# Fitting a minibinder to an Htaa domain

How can a small helical protein grip a surface that mixes oily side chains with polar groups and exposed backbone? Covering nonpolar atoms is favorable, but any polar group stripped of water needs a new partner. This site on an Htaa domain-containing protein from Microbacterium posed that problem across helix, strand and loop.

Target sequence: MDAYLEWSIKLSLLMYASTAPGGSIRAEGVTSVDGQFRFPLAPSLGGTDEYASTGSVTLFAHYGMPLTTFSSLRVHRSADEGWLLSNSPTEGNPVDAFRLGAPSGTGAALVFDDVTLTETGAEMFAGYYKAGEIFDPIDIQFPC

Starting binder, 63 residues: MNSPEDQRRLTIALMQRMLPQLRDPLRENGVDIENGKDLYEQTSSDEEIYEIFFAIDIKHAFN

A model of the two together, with the target as the first chain:
């Protein structure tokens, strides 16, 4: 069983996309379980300071307008900024969209309870959310 | 997971997760909801319930 990153992103945002007229949520290479998305982690030989996922989730606003894409997520530890989540909505252009607090957990899981939008990440939402906005916890699972 | 049925299952799951925060406001509007599937059916069949809680602005639900 491969490792995965489990995340409901932001419950209120998902509700908006799923219930707005003409709105939708599309997932490619990502499964959902109980309202949380599971992004498969790519195989890694690195240490414990980087976890890269595959797959994508795209949120569509009213009338099918693309709102935001979460793709190829990468949790990583920066020497000068601590833990970050990068998002690559356009291939080859990762953006450190969220700052993460120190994780907790042992062995089978790594849990980031503190997920906040960075200034650069806020640009993905066209002013709907500002830097510092709280997003849902991220849970990295390492099944055996 | 992009089929209409998959979208429905996802929406129901999201409603189930939101329900603890919505139950009291819904009851104040005369709506008694037991689970996410029930909420989904009510909002699909009653435009006023949908308009009150989901159509205007989800910012009010979760800051």
């Amino acid at each position: 069983m491969d490792a995965y990153l489990e995340w409901s992103i932001k419950l209120s945002l998902l509700m908006y996309a799923s219930t707005a007229p003409g709105g939708s949520i599309r997932a490619e290479g990502v499964t959902s379980v109980d309202g949380q998305f599971r992004f498969p982690l790519a195989p890694s030989l690195g240490g414990t300071d980087e976890y890269a996922s595959t797959g994508s989730v795209t949120l569509f606003a009213h009338y099918g307008m693309p709102l935001t894409t979460f793709s190829s997520l990468r949790v990583h530890r920066s020497a000068d900024e601590g833990w970050l989540l990068s998002n690559s909505p356009t291939e080859g252009n990762p953006v450190d969209a969220f700052r993460l607090g120190a994780p907790s957990g042992t062995g089978a899981a790594l849990v980031f309870d503190d997920v906040t939008l960075t200034e650069t990440g806020a640009e993905m939402f066209a002013g709907y959310y500002k830097a510092g906005e709280i997003f849902d916890p991220i849970d990295i699972q390492f099944p055996c | 997971m992009n089929s209409p049925e998959d979208q429905r299952r996802l929406t129901i799951a999201l409603m189930q997760r939101m329900l603890p925060q919505l139950r009291d406001p819904l009851r104040e509007n005369g709506v008694d909801i037991e689970n996410g599937k029930d909420l989904y059916e009510q909002t699909s069949s009653d435009e006023e319930i949908y308009e009150i809680f989901f159509a205007i602005d989800i910012k009010h639900a979760f800051n």

All structures and outcomes here came from computation, not laboratory measurement. Each round edited the current lead, the best binder so far, which was replaced only after a predicted gain.

## 1. A13Y and F54V

Binder Ala13, in helix 1, lay against target Asp34, while binder Phe54, in helix 3, grazed target Thr19. Computed binding went down, and no reliable complex emerged. Tyrosine may have been too bulky, or valine too short.

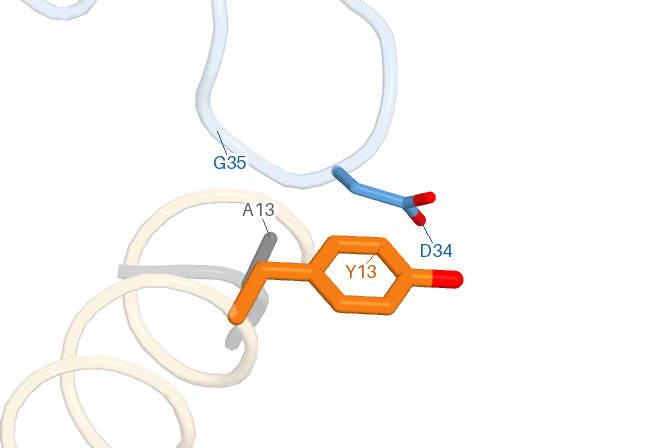
A13Y near target Asp34 and Gly35, with the old side chain gray, the new one orange and target residues blue. Each close-up shows one of several predicted models, with close polar atoms joined by dashes; only those that persist from model to model count as bonds in the text.

## 2. N2L and F54Y

Binder Asn2, in the opening loop, touched target Arg26 and hydrogen-bonded to the backbone of target Ala27; binder Phe54 skimmed target Thr19. The pair brought a predicted loss and an uncertain placement. Leucine's side chain cannot hydrogen-bond, which may have contributed.

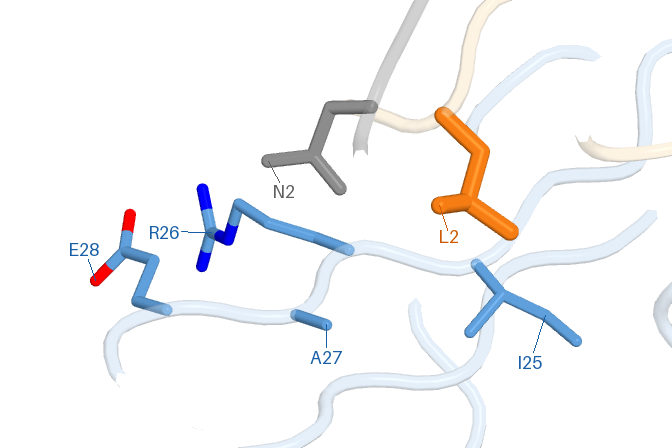
N2L beside target Arg26 and Ala27.

## 3. R17M

Arg17, in binder helix 1, rested on target Leu11, Gly35 and Gln36. Computed binding fell steeply, leaving no dependable pose. Methionine is also long and flexible, so arginine's charged, hydrogen-bonding tip probably mattered.

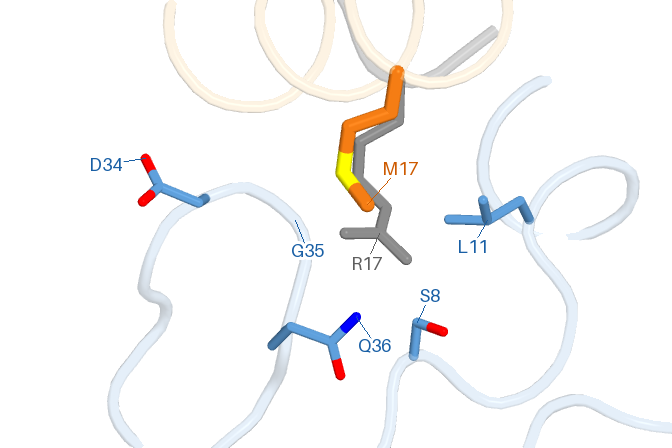
R17M near target Leu11, Gly35 and Gln36.

## 4. L14N and F54R

Leu14, in binder helix 1, nestled against target Leu14, Met15 and Gly35; binder Phe54 just reached target Thr19. A large predicted loss followed, with the docking unresolved. Both edits made nonpolar side chains polar, and either could have been costly to bury.

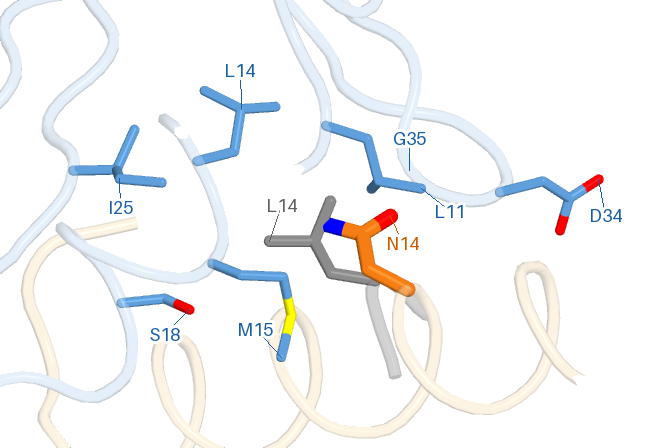
L14N, overlaid on the earlier pose, near target Leu14, Met15 and Gly35.

## 5. L14V and F62L

Binder Leu14, on target Leu14, Met15 and Gly35, was shortened, while Phe62, in the binder's tail, had no steady partner to lose. Computed binding went up, and both edits entered the current lead.

Val14 kept target Leu14 and Met15 but left Gly35. Binder Arg17 gained a hydrogen bond to the backbone of target Asp34, and binder Tyr50 lost its own to target Thr19. Leu62 found no steady contact, so the gain had no clear explanation.

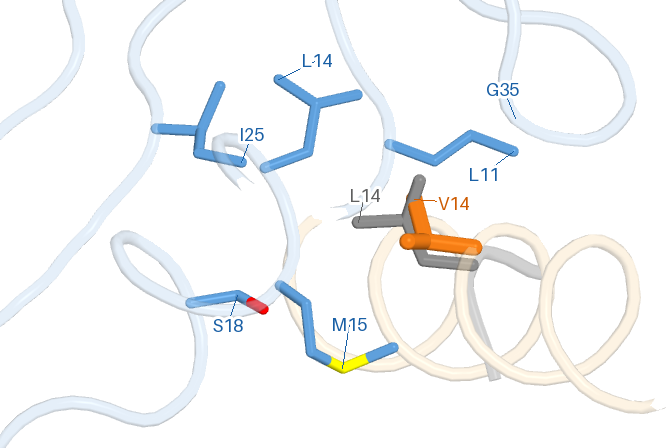
L14V facing target Leu14, Met15 and Gly35.

## 6. D57V

Asp57, in binder helix 3, only brushed target Ser12. The predicted gain was large, and valine was carried forward.

Val57 settled against target Met15 and Tyr16, a nonpolar patch that probably suited methyl groups far better than a charged carboxylate. Binder Phe54 reached target Ala20, and the backbone of binder His60 hydrogen-bonded to target Ser12. Binder Tyr50 traded packing on target Thr19 for its earlier hydrogen bond, while binder Arg17 released its bond to target Asp34.

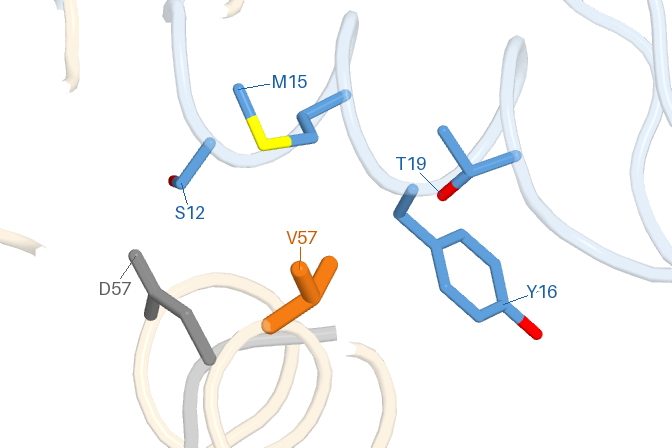
D57V near target Ser12, Met15 and Tyr16, with the old binder overlaid on the new pose.

## 7. R17T and L62S

Binder Arg17 lay along target Leu11, Gly35 and Gln36, now hydrogen-bonding to the last; binder Leu62 had reached target Tyr16 and Tyr128. Computed binding dropped sharply, and the binder could not be placed reliably. Both short, polar replacements may have fallen short of those partners.

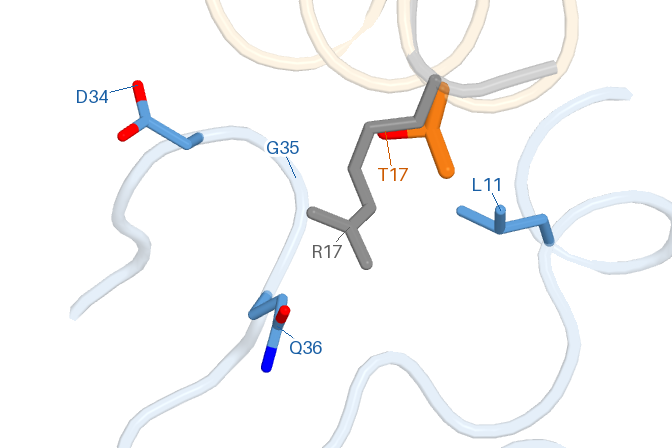
R17T, overlaid on the earlier pose, near target Leu11 and Gln36.

## 8. N2D and R17P

Binder Asn2 held target Arg26 and Ala27, and binder Arg17 held target Leu11, Gly35 and Gln36. The result was a large predicted loss without a trustworthy structure. Proline may have disrupted helix 1, and aspartate lacks asparagine's hydrogen-bond donor.

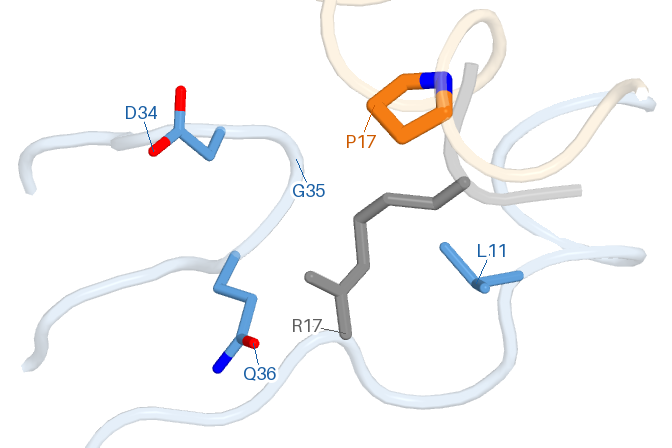
R17P, overlaid on the earlier pose, near target Leu11 and Gln36.

## 9. F54Y and I58Y

In binder helix 3, Phe54 covered target Tyr16, Ala20 and Pro21, and Ile58 also met target Tyr16. Computed binding went far down. Both tyrosines kept those partners, but binder His60 lost its hydrogen bond to target Ser12. The added bulk may have nudged the helix.

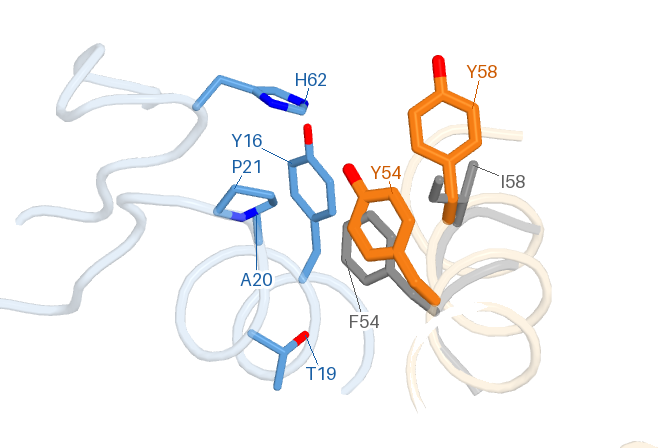
F54Y and I58Y around target Tyr16, Ala20 and Pro21.

## 10. L62W

Binder Leu62 leaned on target Tyr16 and Tyr128. Computed binding held about level, and leucine stayed. Tryptophan additionally reached target Leu13 and Tyr129, but perhaps the cost of ordering a loose tail offset that coverage.

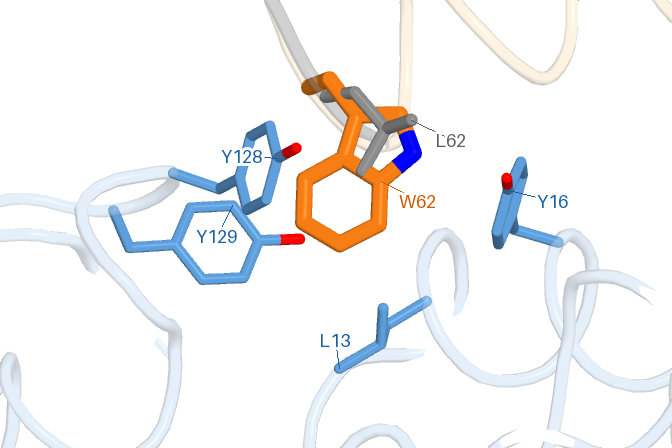
L62W among target Leu13, Tyr16, Tyr128 and Tyr129.

## 11. R8K and E34A

Neither binder Arg8, in helix 1, nor binder Glu34, in a loop, touched the target consistently. Predicted binding was essentially unchanged, as seemed reasonable away from the interface. Neither edit was kept.

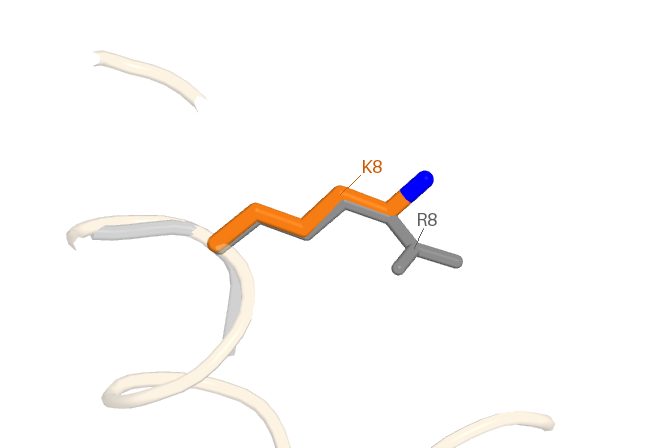
R8K, with no target residue close enough to draw.

## 12. F53L and V57F

In helix 3, binder Phe53 contacted target Met15 and Thr19, and binder Val57 contacted target Met15 and Tyr16. This pair produced a large predicted loss. Leu53 kept only target Met15, while Phe57 left it for target Ser12, retaining Tyr16. Binder Tyr50 also lost its hydrogen bond. Moving the ring one turn along the helix apparently spoiled the fit.

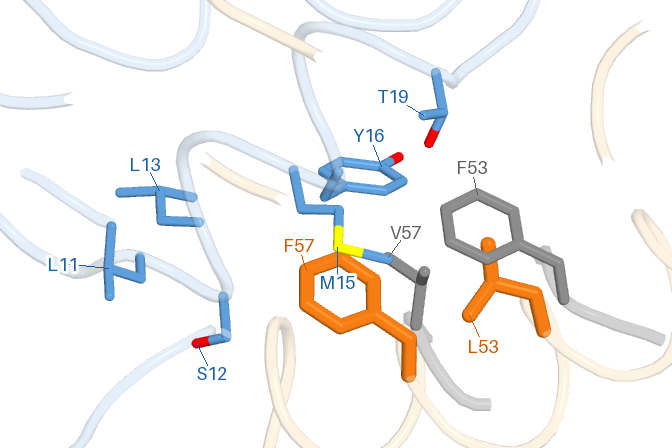
V57F and F53L near target Ser12, Met15, Tyr16 and Thr19.

## 13. N2G

This edit removed the side chain of binder Asn2, the partner of target Arg26 and Ala27. Computed binding declined. Glycine made no lasting contact, and a new backbone hydrogen bond between binder Met1 and target Ala27 seemingly could not compensate.

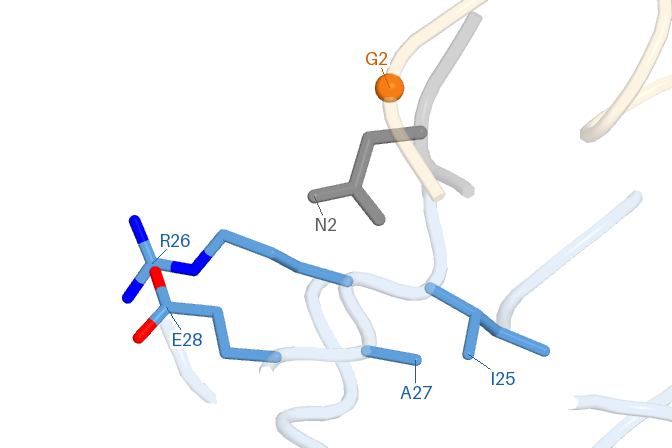
N2G beside target Arg26 and Ala27.

## 14. N2F

An aromatic ring replaced the same asparagine, next to target Arg26 and Ala27. A predicted loss resulted. Phe2 touched target Ala27, Ser32 and Phe37 but lacked the hydrogen bond, and binder Met15 parted from target Met15. Like glycine, it suggested that the amide's polar contact mattered.

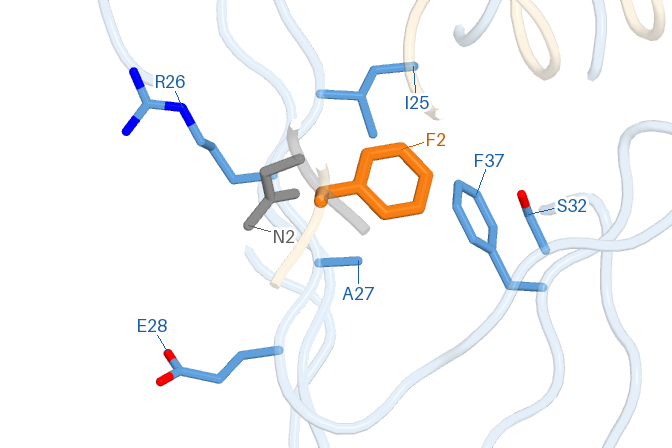
N2F near target Ala27, Ser32 and Phe37.

## 15. V14L

Binder Val14, against target Leu14 and Met15, reverted to leucine. Computed binding rose, making this the current lead.

Leucine spanned target Leu11, Leu14 and Gly35, and binder Thr11 switched from packing against target Ser18 to hydrogen-bonding with it. The longer side chain probably filled the space better. Round 5's gain may therefore have come from F62L, or the preference here may have shifted after D57V.

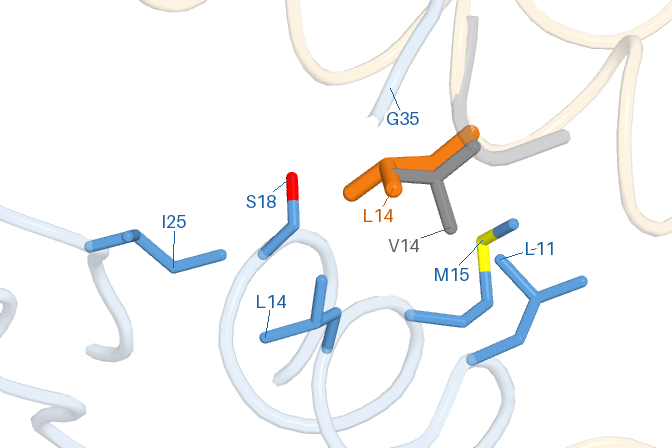
V14L facing target Leu11, Leu14 and Gly35.

## 16. L14F and Y50E

Binder Leu14 sat on target Leu11, Leu14 and Gly35, while Tyr50, in binder helix 3, hydrogen-bonded to the backbone of target Thr19. The predicted loss was large.

Phe14 spread onto target Met15, Ser18, Ile25 and Phe37, but binder Thr11 lost its hydrogen bond and Glu50 had no stable partner. Crowding by the ring, removal of the tyrosine, or both could have been responsible.

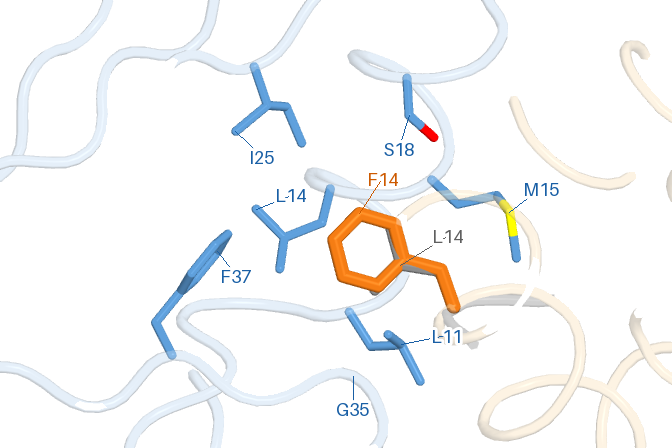
L14F among target Leu11, Leu14, Ser18, Ile25 and Phe37.

## 17. L62W

In the current lead, binder Leu62 touched target Tyr16 and Met65. Tryptophan left computed binding about the same and was not adopted. It again covered target Leu13, Tyr16, Tyr128 and Tyr129, but left Met65, and binder Ala61 slipped off target Tyr16, possibly an even trade.

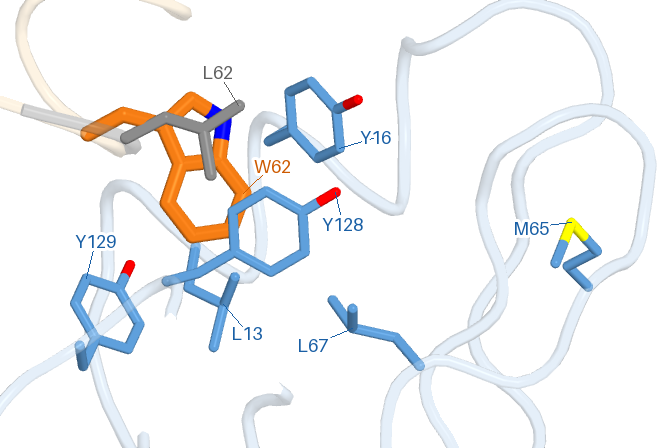
L62W near target Tyr16, Met65, Tyr128 and Tyr129.

## 18. M15F

Met15, in binder helix 1, met the target's own Met15. Computed binding went down heavily. Phenylalanine kept that partner and added target Thr19, so the contacts did not explain the loss; a rigid ring may have fitted less well than a flexible chain.

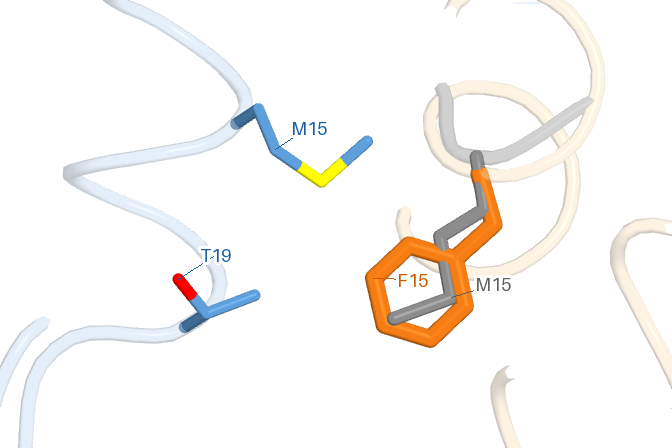
M15F beside target Met15 and Thr19.

## What this target wants

The best design came from round 15. It carried D57V and F62L, with Leu14 restored, and had a confidently modelled interface and far better predicted binding than the start.

Final sequence: MNSPEDQRRLTIALMQRMLPQLRDPLRENGVDIENGKDLYEQTSSDEEIYEIFFAIVIKHALN

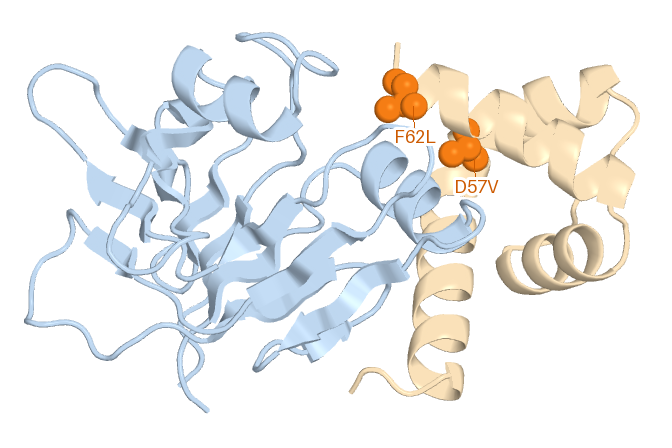
The final complex, with the target pale blue, the binder pale orange and side chains that differ from the start as orange spheres.

The predictions favored nonpolar side chains of matched size along the target's helix. Clearest was a compact valine at binder position 57, over target Met15 and Tyr16. Leucine suited binder position 14 and flexible methionine position 15, with binder Phe53, Phe54 and Ile58 extending the patch.

Around that core, they favored specific polar partners: binder Arg17 for target Gln36, and binder Asn2 for the backbone of target Ala27. Binder Gln7, Thr11 and Tyr50 also made hydrogen bonds, though none was edited alone. Binder position 62 accepted leucine or tryptophan.

The predictions argued against replacing binder Asn2 or Arg17, leaving aspartate at 57, or putting phenylalanine at 15. Paired edits also cautioned, less directly, against aromatic rings at 14, 57 and 58. Touching more of the target was not enough to raise computed binding.